A tyrosine on a loop of bacterial Endonuclease V, a DNA repair enzyme, meets several side chains of our 71-residue starting minibinder at once. Every structure and outcome we discuss is a model prediction, and experiments might tell a different story.

Target: MKLVLDVHYRDDDFAKVAGILFQEWESDAVEATLVKTIPQIAPYEPGSFFKRELPCLLELIHDIDHPLETIVIDGFVTLGQDQRPGLGAHLFHQLNEQIPVIGVAKSRFANTPDETRIYRGESQNPLYVTSLGISLSEAKCKITTMHGAFRFPTLLKRVDQICRADDEITET

Starting binder: SLLETATDFAYYAQKLTGDEKIENIINKLDLKNAIEALEELKKILEKDPKRYREPIKVIEKLIEEYKKEQQ

The predicted pose of the binder on its target:
């Protein structure tokens, strides 16, 4: 089972974390959707944004009963040319290095290496892939083959939409 | 570094606001324009200053620190 994750912050102290479980890289079929509201999150520390998001991801992951083969996050596993640990590296280590983590980012982080770039669909704007527990070339291949004809894989866009949807779901 | 700290804040602001303009700010960010980029981020946060009170305090401090180190 594969997992894509994202987090949206409603206010500086509230977060909504979403996850989509899926079986096949190329499919848009959803096995399960998980959503969790985190009512109290760590204060922002300049240069250490991961300290806010990591606990949110872990709380959702701990609710999952399925074995996880790979986790995909919105962001970086390693940061810049120095390969400093980012959000995904901290996640990988907190999970005892048992589950590969792939990070997919839509913007550079300072001096992000050129080898992290992939292009999907007809977009001239790359995505930036980083990984631990799986080789970079294999991670790039898997993200490139994910469902969709656009820059963002269908399931990455869907999980982002789910975690943002609180303000848009006001129907009775 | 200050560039890394500014980039980190820009990602924080992007996740906090969902503002589409921030992607371009991050991609153009470098040492020469970091103050200008942080000022643009501050304007985005100031669209809702009650909601973003704490982030605004942080970015004001970052801008001030960056100006001091550039002098």
């Amino acid at each position: 089972m594969k997992l894509v994750l994202d987090v949206h912050y409603r206010d500086d102290d509230f977060a909504k974390v979403a996850g989509i479980l899926f079986q096949e890289w190329e499919s848009d079929a959803v096995e399960a959707t998980l959503v969790k509201t985190i009512p109290q999150i760590a204060p922002y520390e300049p240069g250490s944004f991961f300290k806010r998001e990591l606990p949110c991801l872990l709380e959702l992951i701990h609710d999952i009963d399925h074995p996880l083969e790979t986790i995909v996050i919105d962001g970086f596993v390693t940061l810049g040319q120095d390969q400093r640990p980012g959000l995904g590296a901290h996640l990988f280590h907190q999970l005892n290095e048992q589950i590969p983590v792939i990070g997919v980012a839509k913007s550079r982080f300072a001096n992000t290496p050129d080898e992290t770039r992939i292009y999907r669909g007809e977009s001239q704007n790359p995505l930036y892939v980083t990984s631990l527990g799986i080789s970079l070339s294999e991670a790039k291949c898997k993200i490139t083959t994910m469902h969709g004809a656009f820059r963002f894989p269908t399931l990455l866009k869907r999980v982002d939409q789910i975690c943002r949807a609180d303000d848009e779901i006001t129907e009775t | 570094s200050l560039l890394e700290t500014a980039t980190d804040f820009a990602y924080y602001a992007q996740k906090l606001t969902g503002d589409e303009k921030i992607e371009n700010i991050i991609n153009k960010l470098d040492l020469k324009n970091a103050i200008e980029a942080l000022e643009e981020l501050k304007k985005i946060l100031e669209k809702d200053p009650k909601r973003y009170r704490e982030p605004i305090k942080v970015i004001e401090k970052l801008i001030e620190e960056y100006k001091k180190e550039q002098q």

That tyrosine is the target's Tyr44. The binder's first helix runs past it, between an acidic pocket (target Asp6, Glu53 and Asp74) and a loop spanning target Lys106 to Asn111.

## Position 16

We begin with Leu16→Ile. The binder's leucine, in helix 1, only grazes target His8, Tyr9, Asp11 and Asp12. As long as this swap is included, the binder is predicted to track the running best closely. Isoleucine rests against target Tyr9, apparently an even trade, and we keep leucine.

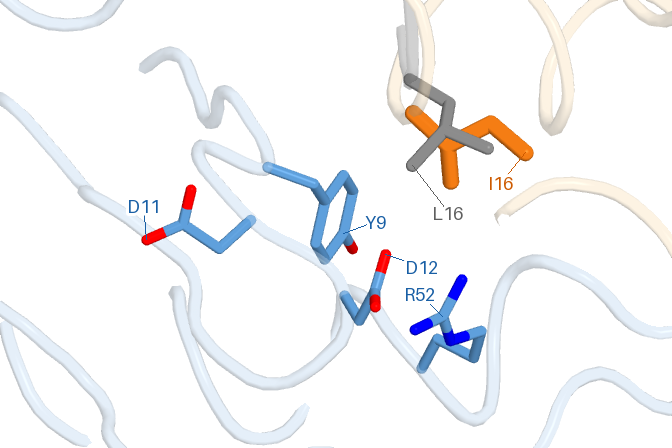
Leu16→Ile near target Tyr9, Asp11 and Asp12, with the old side chain gray, the new one orange and target residues blue. Only one of the repeated predictions is pictured each time, with dashes for its possible hydrogen bonds; the description keeps to bonds found in a majority of the models.

## Positions 4 and 27

Next is Glu4→Val/Asn27→His. Glu4 pairs with target Arg84 and touches Phe109; Asn27, in helix 2, contacts target Ser107 and hydrogen-bonds to Arg108. The modelled interaction is essentially undisturbed. Valine keeps only Phe109 and histidine finds no lasting partner, so those polar contacts look dispensable. Neither swap is kept.

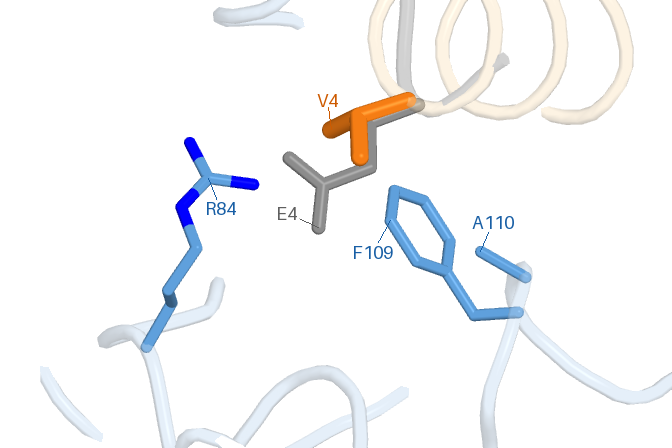
Glu4→Val beside target Arg84, Phe109 and Ala110.

## Position 30

Asp30→Glu lengthens a binder loop residue that has no stable target contact. If the binder undergoes this swap, its complex is predicted to form more readily. Glutamate makes a salt bridge to target Arg108 and a hydrogen bond to the Asn111 backbone, probably thanks to its extra methylene. This becomes the running best.

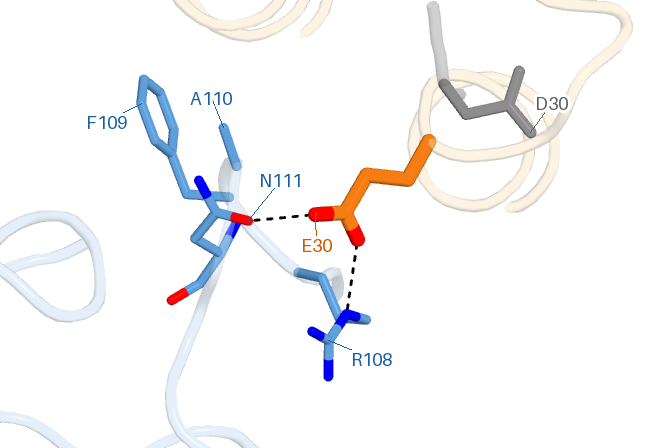
Asp30→Glu with target Arg108 through Asn111.

## Positions 15 and 30

Now consider Lys15→Val/Glu30→Ser. Lys15 reaches from helix 1 to target Asp6 and Glu53, while Glu30 holds target Arg108. The predicted effect is strongly unfavorable for binding. The model cannot place this mutant reliably. Both short, neutral replacements presumably forfeit salt bridges, though we cannot apportion the damage. We discard both.

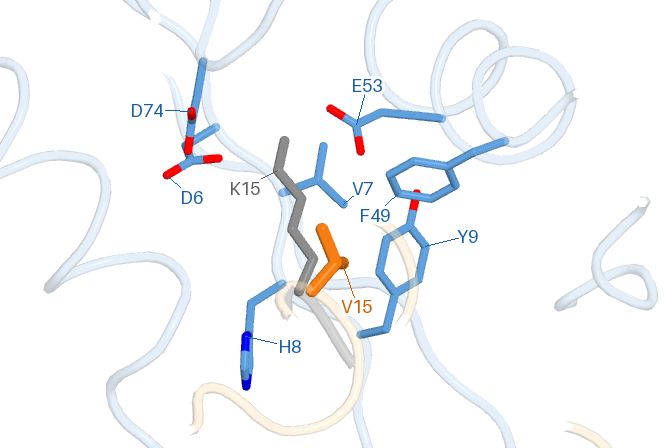
Lys15→Val overlaid on the earlier pose, near target Asp6, Tyr9, Phe49, Glu53 and Asp74.

## Positions 27 and 30

Asn27→Arg/Glu30→Arg replaces two binder residues that contact target Arg108, at its backbone and side chain respectively. With these swaps, the predicted association deteriorates sharply. No dependable binding mode emerges, plausibly because two positive charges now face a region already carrying target Lys106, Arg108 and Arg151. The running best stands.

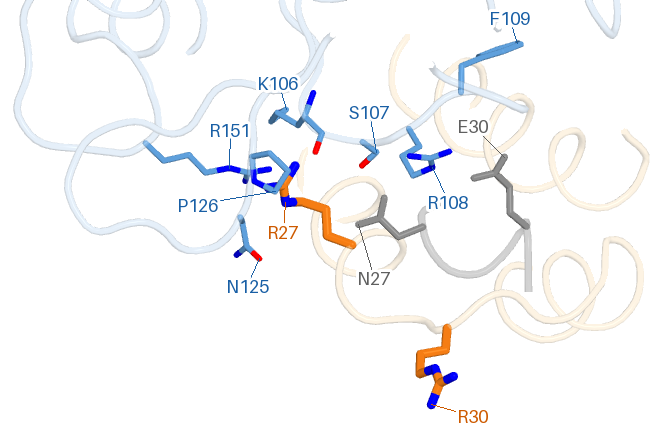
Asn27→Arg/Glu30→Arg overlaid on the earlier pose, near target Lys106, Arg108 and Arg151.

## Position 7

Thr7→Phe changes a helix 1 residue that touches only target Phe109. With phenylalanine included, the binder is expected to outbind the running best. The ring lies across target Arg108, Phe109 and Ala110, likely burying nonpolar surface that threonine is too small to cover. We carry it forward.

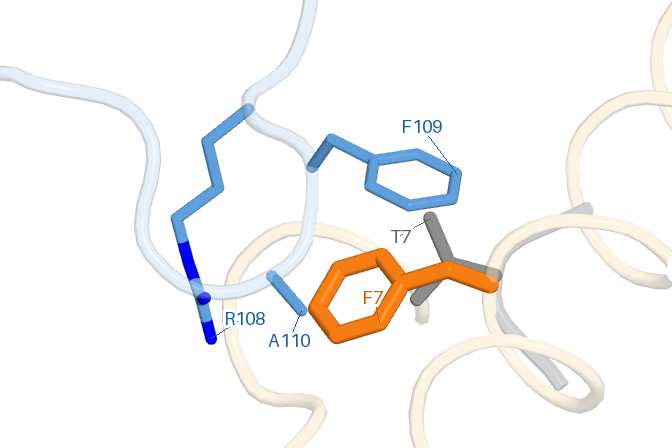
Thr7→Phe against target Arg108, Phe109 and Ala110.

## Positions 4 and 12

In Glu4→Asp/Tyr12→Val, we shorten the partner of target Arg84 and replace a tyrosine that hydrogen-bonds to target Asp12 and nestles against Tyr44, Phe49 and Arg52. Due to these swaps, the modelled interaction is badly undermined. The mutant's placement is uncertain. Since position 4 tolerated valine earlier, the lost ring is the likelier cause. Both swaps are dropped.

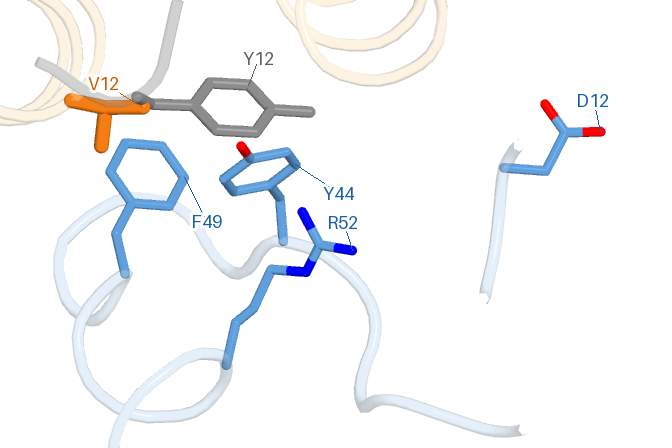
Tyr12→Val among target Asp12, Tyr44, Phe49 and Arg52.

## Positions 9 and 18

Take Phe9→Tyr/Gly18→Gln. Phe9 leans on target Tyr44 and hydrogen-bonds to it through its own backbone; Gly18, in a loop, just brushes target Arg164. If the binder undergoes both swaps, its complex is predicted to form far less readily. Tyrosine still touches Tyr44 but loses the hydrogen bond, and glutamine meets Arg164. The added hydroxyl may fit poorly, or the loop may need glycine's flexibility. We keep neither.

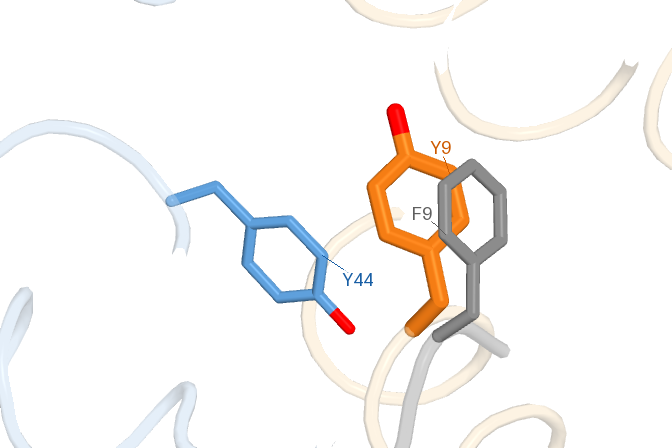
Phe9→Tyr beside target Tyr44.

## Positions 12 and 58

Tyr12→Lys/Val58→Phe alters two binder neighbors of target Tyr44: Tyr12, which also contacts target Asp12, Phe49 and Arg52, and Val58 in helix 4. The computed effect on binding is very unfavorable. The model finds no convincing arrangement. Lysine, like valine before it, removes the ring at 12, though phenylalanine at 58 could also crowd the site. The running best is unchanged.

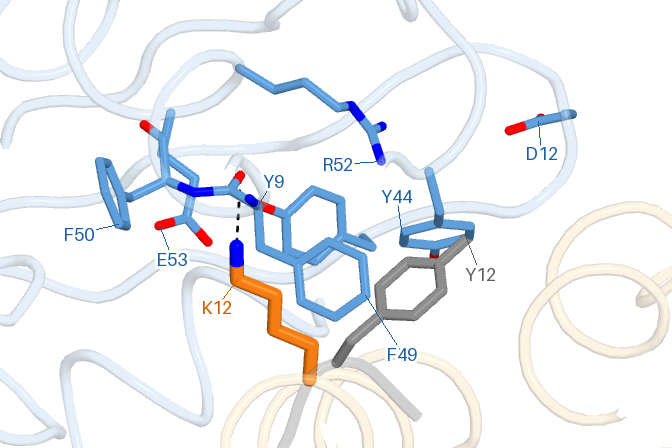
Tyr12→Lys near target Asp12, Tyr44, Phe49 and Arg52.

## Positions 51 and 54

Arg51→Ala/Glu54→Gln sits in helix 4. Arg51 bonds to the target's Arg10 backbone and pairs with its Asp11; Glu54 skims target Asp12. With these swaps, the predicted association seems to deteriorate. Alanine loses both contacts while glutamine stays marginal, which suggests that arginine is missed. We set this mutant aside.

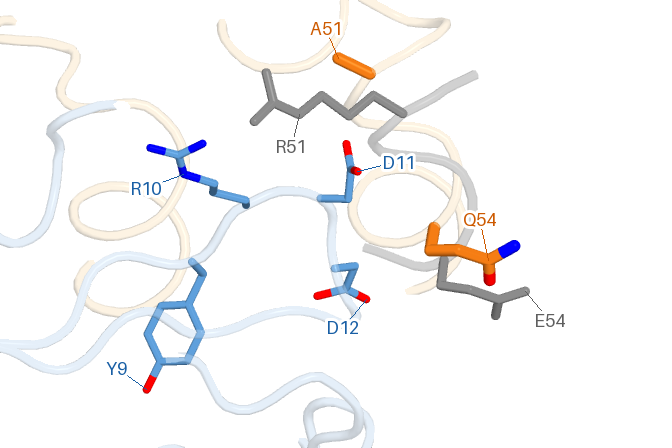
Arg51→Ala/Glu54→Gln facing target Tyr9 through Asp12.

## Positions 11 and 58

Now we try Tyr11→Arg/Val58→His. Tyr11 bonds to the backbone of target Ser107 and Arg108 and touches Phe109; Val58 touches target Tyr44. As long as this pair is included, the binder is predicted to outbind the running best. Arginine bonds instead to the target's Asp74 backbone, bringing positive charge toward the acidic pocket, and histidine covers target Pro46 as well as Tyr44. Either could help, and both go forward.

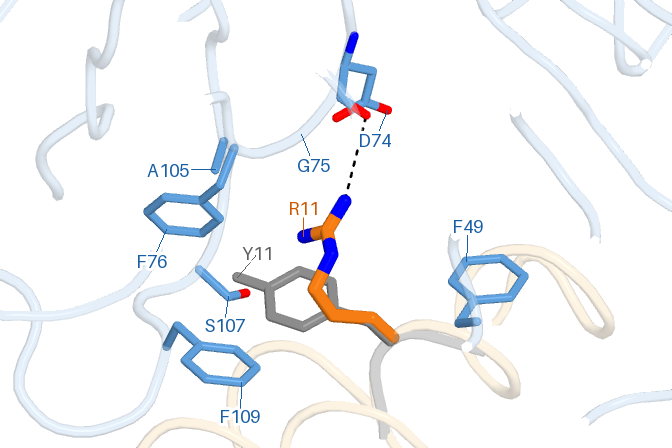
Tyr11→Arg near target Phe49, Asp74, Ser107 and Phe109.

## Position 9

Phe9→Gln replaces the binder ring lying against target Tyr44. Due to this single swap, the modelled interaction is severely undermined. Glutamine touches Tyr44 and offers a side-chain hydrogen bond, but the backbone bond disappears, as it did with tyrosine. This spot seems to prefer a wholly nonpolar ring, so phenylalanine stays.

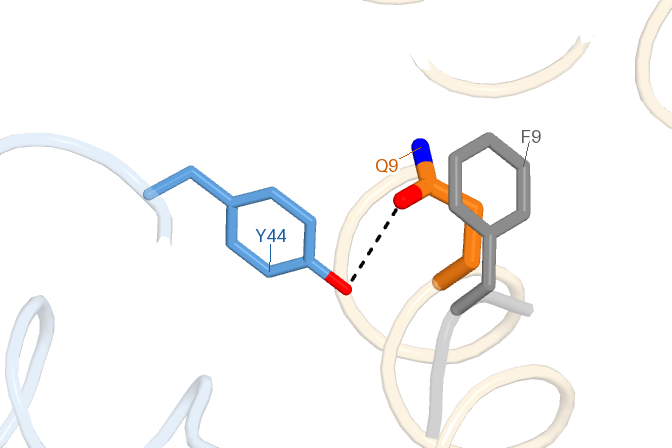
Phe9→Gln beside target Tyr44.

## Positions 14 and 31

In Gln14→Tyr/Leu31→Asn, the helix 1 glutamine scarcely reaches target Ser107, and the loop leucine has no lasting target contact. If the binder undergoes these swaps, the complex is expected to form more readily. Tyrosine lies along target Lys106 and hydrogen-bonds to it and Arg164, while binder Glu20 gains a salt bridge to Arg164. Asn31 remains uninvolved, making tyrosine the likelier contributor, though it is not tested alone. We adopt both.

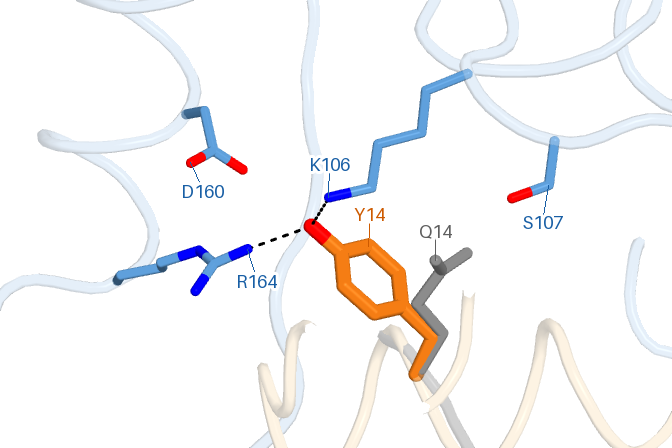
Gln14→Tyr near target Lys106, Ser107, Asp160 and Arg164.

## Position 58

His58→Asp exchanges the binder ring covering target Tyr44 and Pro46 for a short acid. The predicted effect is unfavorable for binding. Aspartate retains Tyr44 but loses Pro46, and binder Phe9 and Arg11 each lose a hydrogen bond. A negative charge probably suits this largely nonpolar patch less than valine or histidine does. Histidine stays.

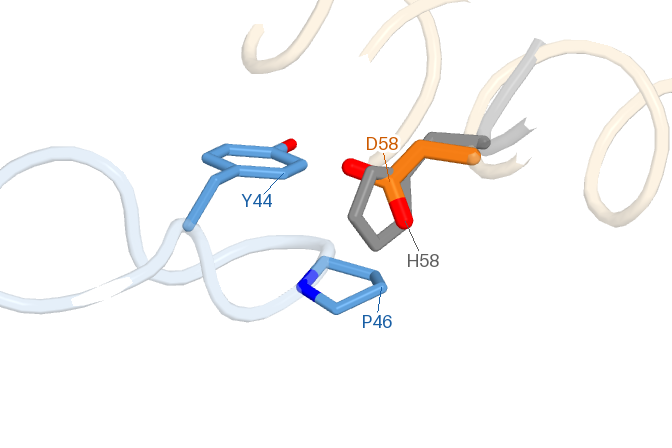
His58→Asp beside target Tyr44 and Pro46.

## Positions 21 and 55

Consider Lys21→Arg/Pro55→Ala. Lys21, in helix 2, has no regular target partner, and Pro55, in helix 4, only grazes target Asp12. With these swaps, the predicted association seems to improve. The contacts do not explain why: neither residue gains any, and two salt bridges elsewhere disappear. Removing proline might steady the helix. This becomes the running best.

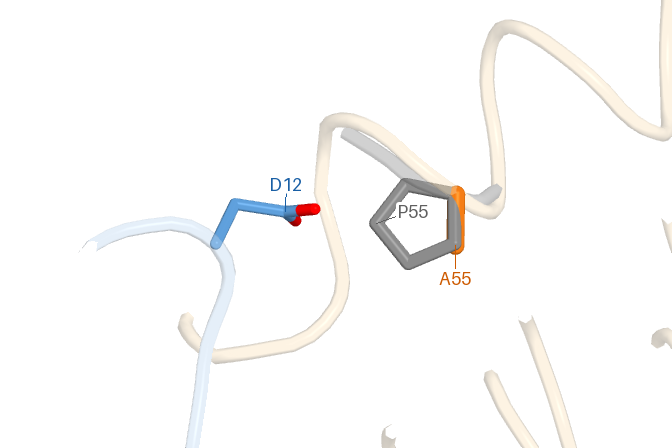
Pro55→Ala near target Asp12.

## Positions 4 and 9

Glu4→Gln/Phe9→Gln changes the binder's partners for target Arg84 and Phe109 at one position and Tyr44 at the other. As long as these swaps are included, the binder is predicted to fall far short of the running best. The Arg84 salt bridge goes, and binder positions 8 and 9 both lose hydrogen bonds to Tyr44. Gln9 alone was already very costly, so it could explain the result. Neither swap is kept.

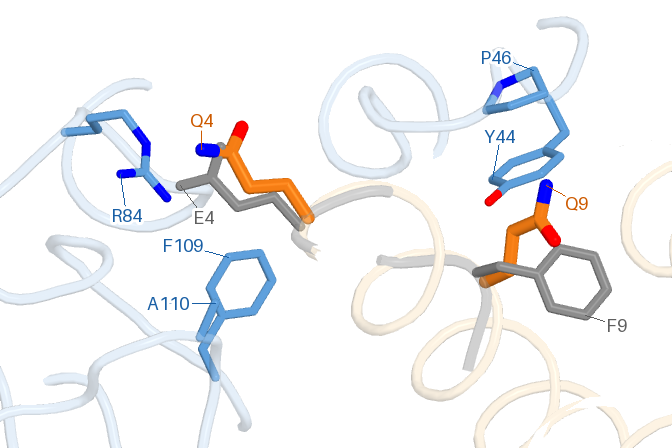
Glu4→Gln/Phe9→Gln with target Tyr44, Pro46, Arg84 and Phe109.

## The resulting design

The overall best carries Thr7→Phe/Tyr11→Arg/Gln14→Tyr/Lys21→Arg/Asp30→Glu/Leu31→Asn/Pro55→Ala/Val58→His. It is predicted to bind far better than the start, with a confidently modelled interface.

Final binder: SLLETAFDFARYAYKLTGDERIENIINKLENKNAIEALEELKKILEKDPKRYREAIKHIEKLIEEYKKEQQ

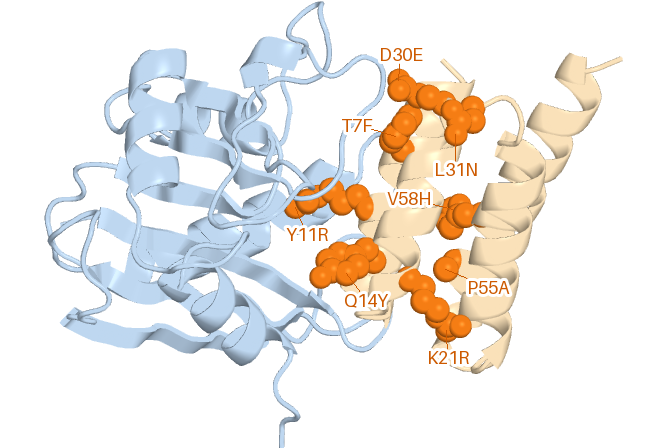
The final complex, with the target pale blue, the binder pale orange and side chains that differ from the start as orange spheres.

So what does this target want? The predictions favor rings around its Tyr44, Pro46 and Phe49, supplied by binder Phe9, Tyr12 and His58, with Asp8 hydrogen-bonding to that same loop throughout. They favor long positive side chains at binder 11 and 15 for the acidic pocket, and arginine at 51 beside target Arg10 and Asp11. Along the target's Lys106 to Asn111 loop, they favor phenylalanine at 7, tyrosine at 14 and glutamate at 30. Single swaps give the clearest support at 7, 9, 30 and 58; the other tested preferences rest on paired swaps.

The predictions argue against polar side chains at 9, losing the ring at 12, aspartate at 58, shortening 15 and 30 together, and placing arginines opposite target Arg108.